Biochemist: What surface does the binder cover, and what are the starting sequences?

Structural biologist: It covers a largely hydrophobic helical patch, bordered by positive charges, on pimeloyl-ACP methyl ester carboxylesterase from Pseudoteredinibacter. All structures and outcomes here are computed, with each mutation's effect inferred from a predicted interface rather than measured.

Target: MYQQIQEQRSDMSHGKGHFHEINAKNETAETLHFYHATGFPFGSYADLLGRLSEDCNIFGLAHRGCWEDQAEPESSVAWYNYADDLIEFLDKQKRGPVVGMGHSIGGVTTMFAAIKRPDLFSKIVLIDPVFVAPPLWYMSRLARLINKPVPMAAVAKKRPNHWGSREEAVEFHRGKRAFSRFTDVSMEAYGHFGIKETDKGFGLRFSRDWEAHIYSSVPYIWRQLPKLKLPVLGLRGEYSDVLMDKSWNRWKKLRPQDQLISLSECGHMLPHERPLECAEHIREFLK

Starting minibinder: MFGLSKKEIKKILKQLIKKAKNNEKVRKIAKSFLQLISDDDDEFDEEENESIKEVLKLLVELLKK

A model of the two together, with the target as the first chain:
Amino acid sequence: MYQQIQEQRSDMSHGKGHFHEINAKNETAETLHFYHATGFPFGSYADLLGRLSEDCNIFGLAHRGCWEDQAEPESSVAWYNYADDLIEFLDKQKRGPVVGMGHSIGGVTTMFAAIKRPDLFSKIVLIDPVFVAPPLWYMSRLARLINKPVPMAAVAKKRPNHWGSREEAVEFHRGKRAFSRFTDVSMEAYGHFGIKETDKGFGLRFSRDWEAHIYSSVPYIWRQLPKLKLPVLGLRGEYSDVLMDKSWNRWKKLRPQDQLISLSECGHMLPHERPLECAEHIREFLK
Amino acid sequence: MFGLSKKEIKKILKQLIKKAKNNEKVRKIAKSFLQLISDDDDEFDEEENESIKEVLKLLVELLKK
Repeated sequence: MYQQIQEQRSDMSHGKGHFHEINAKNETAETLHFYHATGFPFGSYADLLGRLSEDCNIFGLAHRGCWEDQAEPESSVAWYNYADDLIEFLDKQKRGPVVGMGHSIGGVTTMFAAIKRPDLFSKIVLIDPVFVAPPLWYMSRLARLINKPVPMAAVAKKRPNHWGSREEAVEFHRGKRAFSRFTDVSMEAYGHFGIKETDKGFGLRFSRDWEAHIYSSVPYIWRQLPKLKLPVLGLRGEYSDVLMDKSWNRWKKLRPQDQLISLSECGHMLPHERPLECAEHIREFLK
Repeated sequence: MFGLSKKEIKKILKQLIKKAKNNEKVRKIAKSFLQLISDDDDEFDEEENESIKEVLKLLVELLKK
């Protein structure tokens, strides 16, 4: 089922990196880099990426939270550093300009990379990027500075990280709100790529400490977003609790040239909930 | 209700830093926000202005404790 998703090593300045690749089924010139979300490794997007691989070669650097033997996050690591990881990776790969696509944090960090190195990208696809509106961002920044944990970071640190079987881990997650609208294919892919074997059973592939750090270090993106000089498709889920109406409307005002589409009956996890509709919009944008 | 200019906000943050010499949390927070806004020439829009005003109000309240 997942044999088309090949994992390869890529030693990085900051660790033992790896990436995944899916070759196009048809002959094509399009190459697409996909930067995944926190806690959802590349392969967990198999439903969406499998559909796109009809006409695209797709590859994606794994975020540091998935890297083997990765040290705990230093407090100074910012989302810009994950964009620098992407830039280093793309410079090593030398595939020419690619379509830059990302979900959630992967959207923001792809955008940052494209602002810093527009020569590496031809077009940008942002799927429910983490654009926190100014009121919420300023308040969350203040809360962090007075040493109050961000709620999502606190939850991440307390996530269960041990199951007796892969099936137990999948059933545990199937019951969580974030997974409530996943397709069966997306849920199965999460079980394969988001859960790993350990010495004593099964655990999370994405480090809980890195997940918590990411949620505690969300950047203010509104000074960067206007600097992006490439064609942009933005997708969001109608029910998104991440890319909410305030941020969506602010994005429209700042960049009226961007193609912005709100998908019905899905949330922040739309690549896993409505992969067919996501793929249709992305294919149209790439034509 | 007119917004504060970025220059005025910087001035208020510098005053808070001076007043907070015995409150390291408030001092650190005010310095962080001052650094954040100092390298950008663009003025705040209305939503940004209201957001930073709320932070300034909370910092003043923290100093009174």

The binder has 65 residues, so anything numbered higher is the target's. Binder helices 2 and 3 lie over the stretch from Pro134 to Ile146, while the acidic loop between them reaches toward Arg223 and Arg250.

Biochemist: What is the expected outcome of mutating the binder's isoleucine 29 to tyrosine and serine 32 to glutamine?

Structural biologist: Probably diminished binding, so we keep the starting design. In helix 2, Ile29 rests against Leu142, Leu145 and Ile146, and Ser32 hydrogen bonds to Arg141. Larger side chains may crowd this patch, but the mutant has no reliable pose to show it.

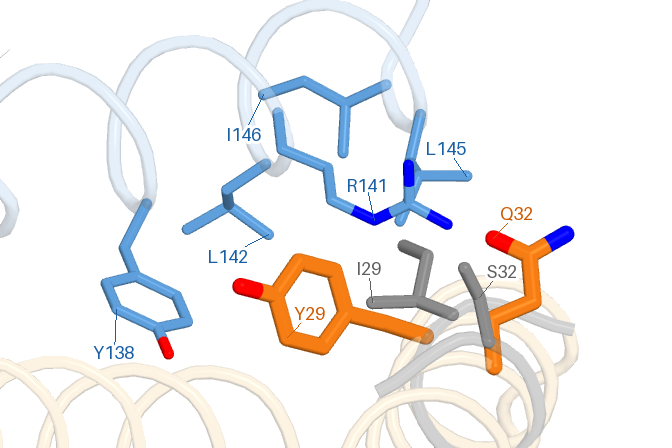
Isoleucine 29 to tyrosine and serine 32 to glutamine near Arg141, Leu142, Leu145 and Ile146, with old side chains gray, new ones orange and target residues blue. Dashes in these pictures mark polar contacts in a single prediction; the description keeps to bonds found in a majority of the models.

Biochemist: Imagine instead glutamate 47 to tyrosine with leucine 62 to methionine. How does affinity compare?

Structural biologist: It is predicted to be lower, so neither stays. Both sit in helix 3, where Glu47 lies against Pro134 and Pro135 and pairs with Arg250, while Leu62 makes no consistent contact. Tyrosine cannot form that salt bridge, a plausible cost, though the new pose is uncertain.

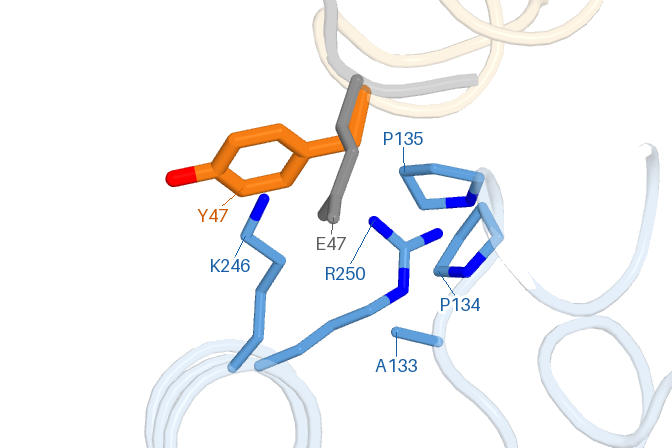
Glutamate 47 to tyrosine near Pro134, Pro135 and Arg250.

Biochemist: How would aspartate 40 to glutamate change the interaction?

Structural biologist: It likely wouldn't, and Asp40 stays. Either acid in this loop position forms a salt bridge with Arg223. The longer glutamate also leans on that arginine, without evident benefit.

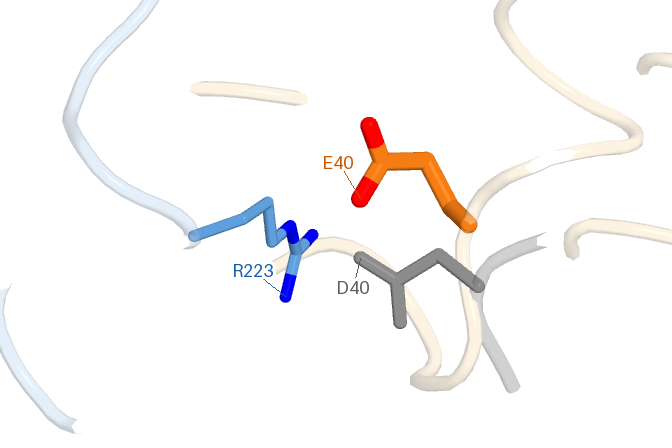
Aspartate 40 to glutamate beside Arg223.

Biochemist: What should we expect from phenylalanine 33 to tyrosine with aspartate 42 to glutamine?

Structural biologist: Probably improved binding, and this becomes the working design. In helix 2, Tyr33 keeps phenylalanine's contacts with Tyr138, Arg141 and Leu145, adds Leu142, and hydrogen bonds to the backbone of Tyr138 and Leu142. In the loop, Gln42 settles against Arg223, which aspartate only grazes. Either mutation could contribute.

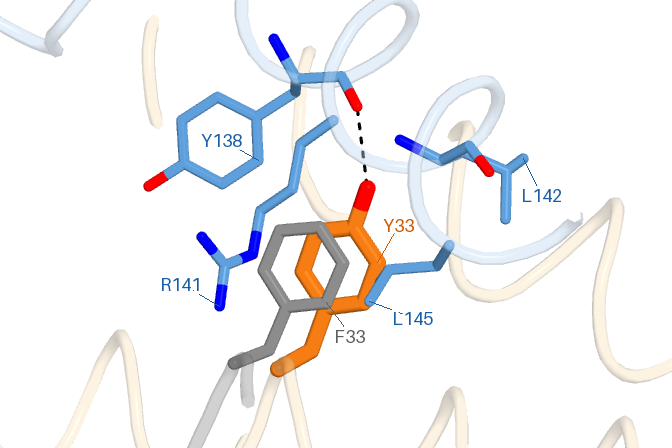
Phenylalanine 33 to tyrosine among Tyr138, Arg141, Leu142 and Leu145.

Biochemist: Suppose the only difference from the working design is isoleucine 9 to alanine.

Structural biologist: Predicted affinity is higher, so Ala9 is carried forward. Neither side chain at this helix 1 position has a lasting target contact, and elsewhere Glu47 loses touch with Pro135. The contacts don't explain the gain.

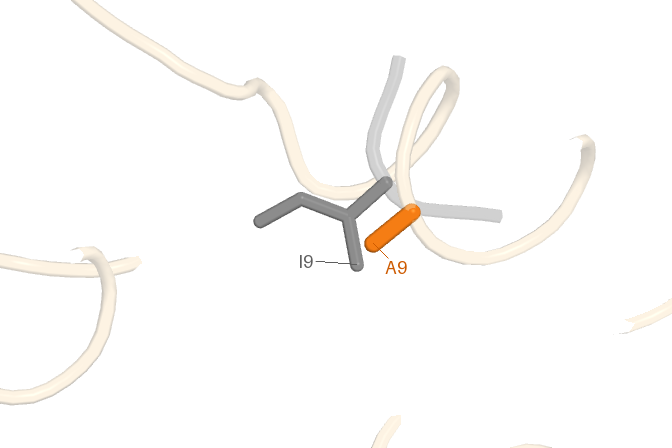
Isoleucine 9 to alanine, with no target residue close enough to draw.

Biochemist: How would changing glutamine 42 back to aspartate affect the interaction?

Structural biologist: The prediction weakens it greatly, so Gln42 stays. Glutamine lies against Arg223 and hydrogen bonds to it, whereas aspartate makes a salt bridge instead. I infer that the longer amide's fit matters more than another negative charge, perhaps because Asp40 already pairs with that arginine.

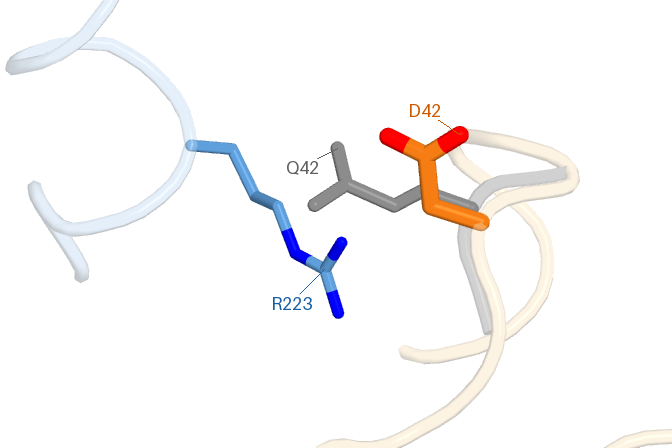
Glutamine 42 to aspartate beside Arg223.

Biochemist: What is expected of serine 32 to aspartate with serine 51 to glycine?

Structural biologist: Probably better binding, and both join the working design. Asp32 turns a hydrogen bond with Arg141 into a salt bridge and still touches Leu145. In helix 3, Gly51 gives up most of serine's contact with Tyr138, while Glu47 and Glu50 gain contact with Pro135. Charge pairing or a closer helix could be responsible.

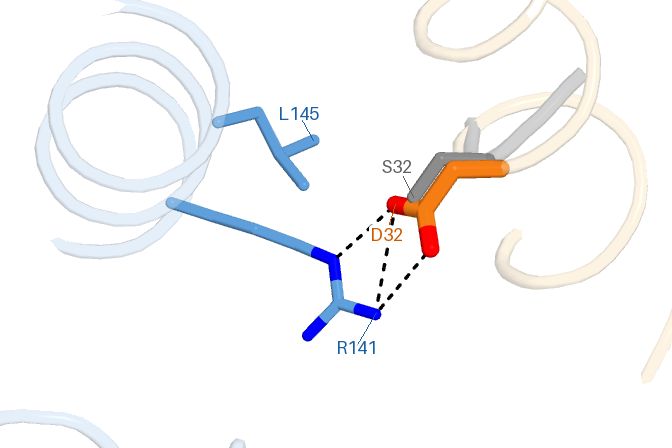
Serine 32 to aspartate near Arg141 and Leu145.

Biochemist: Picture a version with lysine 25 to leucine and leucine 56 to isoleucine. How does it compare?

Structural biologist: Modelled affinity is roughly unchanged, and neither is kept. In helix 2, Lys25 hydrogen bonds to the backbone of Ile146, and leucine substitutes a nonpolar contact with that residue, perhaps an even trade. Position 56, in helix 3, stays clear of the target.

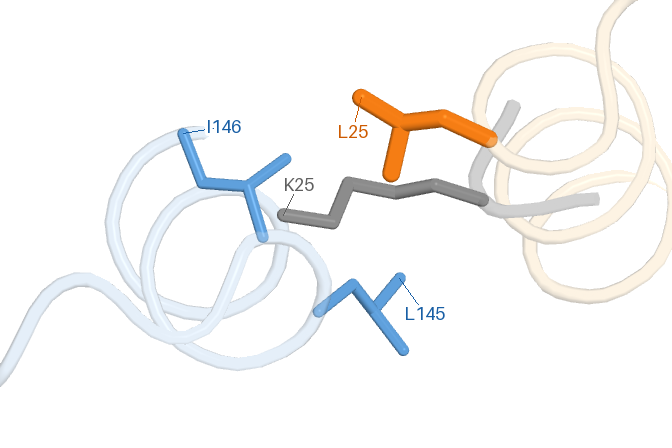
Lysine 25 to leucine near Leu145 and Ile146.

Biochemist: How would glutamate 43 to aspartate and phenylalanine 44 to lysine alter things?

Structural biologist: They are predicted to weaken the interaction sharply, so both are dropped. These loop residues only brush the target, Glu43 at Arg223 and Phe44 at Tyr138. Asp43 loses that touch, Lys44 brings a positive charge near Arg223, and Gln42's backbone stops hydrogen bonding to the arginine. Repulsion and a disturbed loop are both plausible causes.

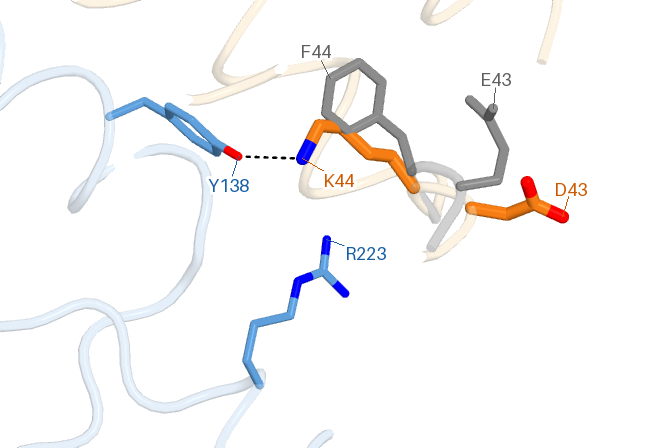
Phenylalanine 44 to lysine and glutamate 43 to aspartate near Tyr138 and Arg223.

Biochemist: What is the likely outcome of isoleucine 29 to glutamate with tyrosine 33 to tryptophan?

Structural biologist: Probably much poorer binding, leaving the working design as it is. Glu29 pairs with Arg141 but abandons Leu142. Trp33 reaches Trp137, yet loses tyrosine's backbone hydrogen bonds and its contacts with Leu142 and Leu145. A new salt bridge and a bigger ring apparently cannot replace the fit against those leucines.

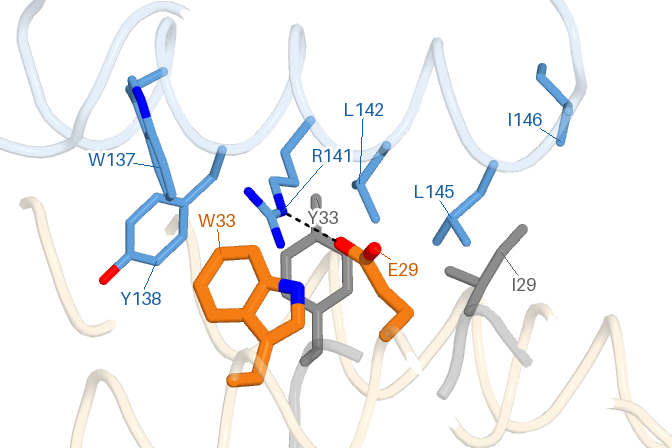
Tyrosine 33 to tryptophan and isoleucine 29 to glutamate near Trp137, Arg141, Leu142 and Leu145.

Biochemist: Consider lysine 14 to arginine, lysine 25 to leucine, lysine 28 to arginine and leucine 58 to isoleucine together. How does affinity compare?

Structural biologist: It is computed to be higher, and all four are carried forward. Arg28, in helix 2, hydrogen bonds to the backbone of Leu145, where lysine has no regular contact. Ile58, in helix 3, keeps leucine's contacts with Met139 and Leu142. Leu25 gives up lysine's hydrogen bond and merely skims Leu145 and Ile146, while position 14, in helix 1, stays off the target. Arg28 is an appealing explanation, but nothing isolates it.

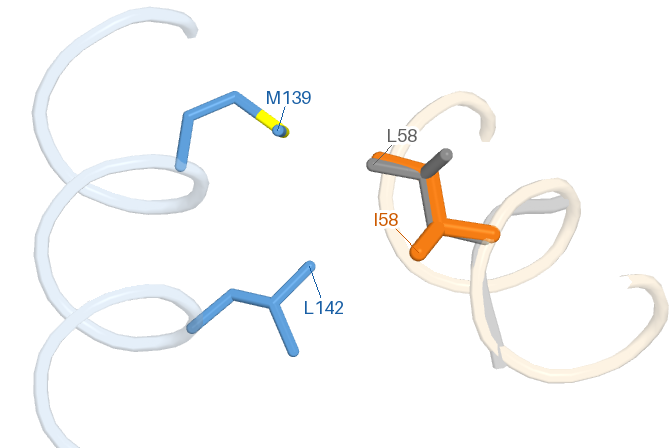
Leucine 58 to isoleucine beside Met139 and Leu142.

Biochemist: How would arginine 28 to serine, isoleucine 29 to leucine, tyrosine 33 to phenylalanine and glutamate 48 to proline change the interaction?

Structural biologist: They are expected to weaken it severely, and none stays. The pose is unreliable, so I can only reason from what is removed: Arg28's reach, Ile29's shape, Tyr33's hydroxyl, and Glu48, which hydrogen bonds to Tyr220 and pairs with Arg223 and Arg250. Proline may also distort helix 3.

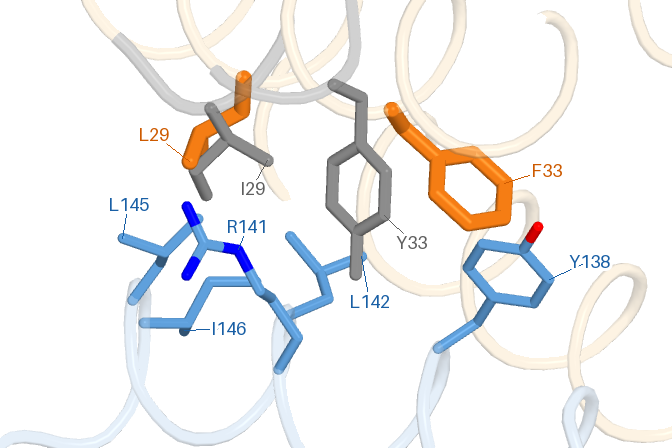
Tyrosine 33 to phenylalanine and isoleucine 29 to leucine near Tyr138, Leu142 and Leu145.

Biochemist: What do you expect from leucine 25 to alanine with glutamate 43 to methionine?

Structural biologist: Probably reduced binding, so we keep the working design. Ala25 loses leucine's light touch on Leu145 and Ile146, and Met43, like glutamate, hardly meets Arg223. Neighboring Gln42 loses its hydrogen bonds to that arginine, so the cost may be indirect.

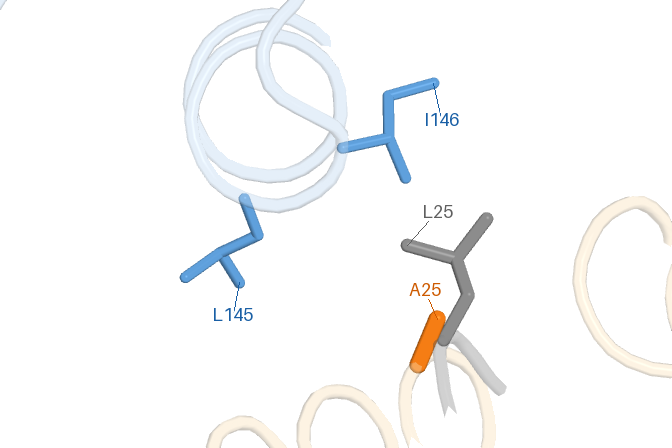
Leucine 25 to alanine near Leu145 and Ile146.

Biochemist: Imagine only leucine 36 to valine. Where does affinity land?

Structural biologist: It is comparable in the prediction, and Leu36 stays. Both side chains at this helix 2 position meet Trp137, and valine also touches Arg141. A smaller hydrophobic residue seems sufficient here.

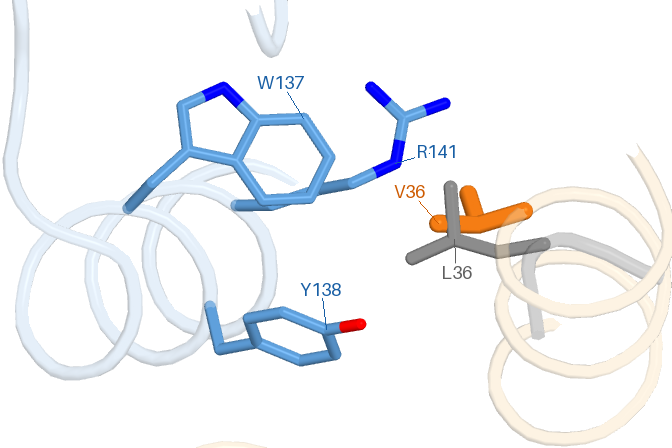
Leucine 36 to valine beside Trp137 and Arg141.

Biochemist: What would tyrosine 33 to glutamine with leucine 62 to asparagine do to the interaction?

Structural biologist: The prediction is a large weakening, so neither is adopted. Gln33 retains only the contact with Tyr138, losing Arg141, both leucines and the backbone hydrogen bonds. Asn62 loses a faint touch on Ile146. I suspect mainly position 33, since a flexible amide covers hydrophobic surface poorly compared with a ring.

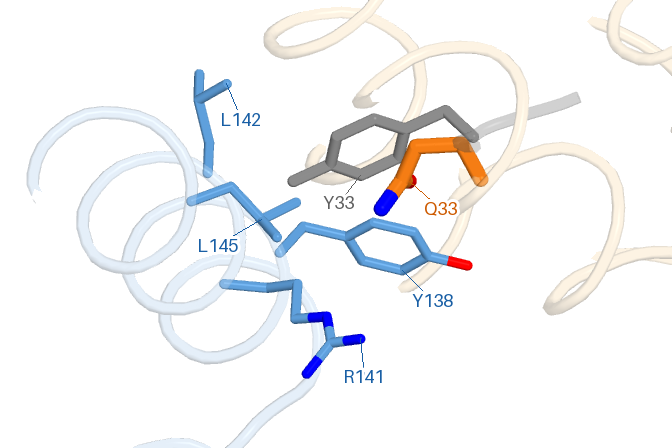
Tyrosine 33 to glutamine near Tyr138, Arg141, Leu142 and Leu145.

Biochemist: What is the expected outcome of glutamate 47 to lysine?

Structural biologist: Probably greatly diminished binding, so Glu47 remains. Reversing the charge removes its salt bridge with Arg250 and would put a positive group near that arginine and Lys246. No dependable pose emerges, but a need for an acid here fits the tyrosine design too.

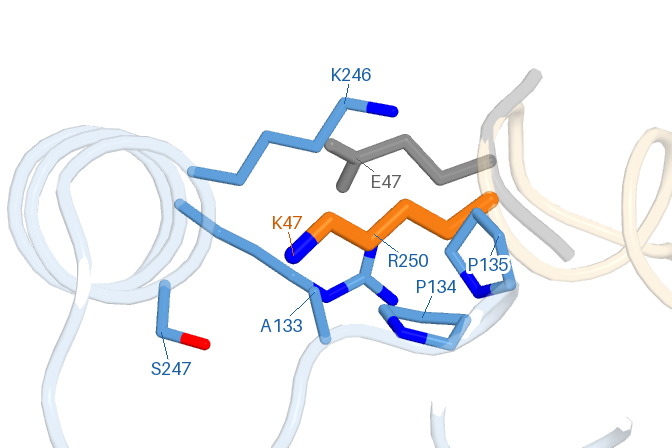
Glutamate 47 to lysine, laid onto the earlier design's pose, near Pro135, Lys246 and Arg250.

Biochemist: Take a version with leucine 25 to methionine and glutamate 48 to asparagine. How does its affinity compare?

Structural biologist: It is modelled as lower, and the working design stands. Met25 rests on Ile146. Asn48 keeps Pro134 and hydrogen bonds to Tyr138 and Tyr220, but forfeits the salt bridges with Arg223 and Arg250. Gln42 also lets go of Arg223. Neutral hydrogen bonds seem a poor substitute for that charged network, though methionine's share is unknown.

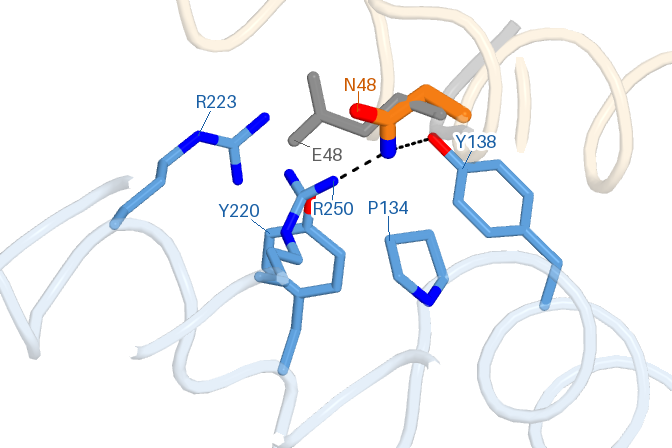
Glutamate 48 to asparagine among Tyr138, Tyr220, Arg223 and Arg250.

Biochemist: Which design is best overall?

Structural biologist: The working design, carrying Ala9, Arg14, Leu25, Arg28, Asp32, Tyr33, Gln42, Gly51 and Ile58. Its interface is confidently modelled, and its predicted binding is far better than the starting design's.

Final minibinder: MFGLSKKEAKKILRQLIKKAKNNELVRRIAKDYLQLISDDDQEFDEEENEGIKEVLKILVELLKK

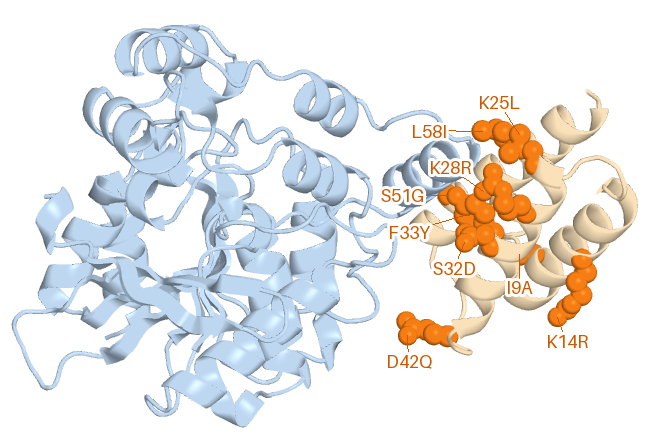
The whole final complex, with the target pale blue, the binder pale orange and side chains that differ from the start as orange spheres.

Biochemist: So what does this target want from a binder?

Structural biologist: The predictions favor a hydrophobic center with a mostly acidic rim. Binder Ile29, Tyr33, Ile52, Val55 and Ile58 cover the target's Tyr138, Met139, Leu142 and Leu145, and leucine or valine at 36 meets Trp137. Tyrosine suits position 33, apparently by combining a ring with backbone hydrogen bonding. Asp32 and Arg28 add polar contacts with Arg141 and Leu145's backbone, though both arrive alongside other mutations.

Around Arg223 and Arg250, they favor an acid at 40, glutamates at 47 and 48, and neutral glutamine at 42. The clearest things to avoid are lysine at 47 and aspartate at 42. On evidence from combined mutations, they also disfavor lysine at 44, tyrosine or glutamate at 29, tryptophan or glutamine at 33, and losing the acid at 48.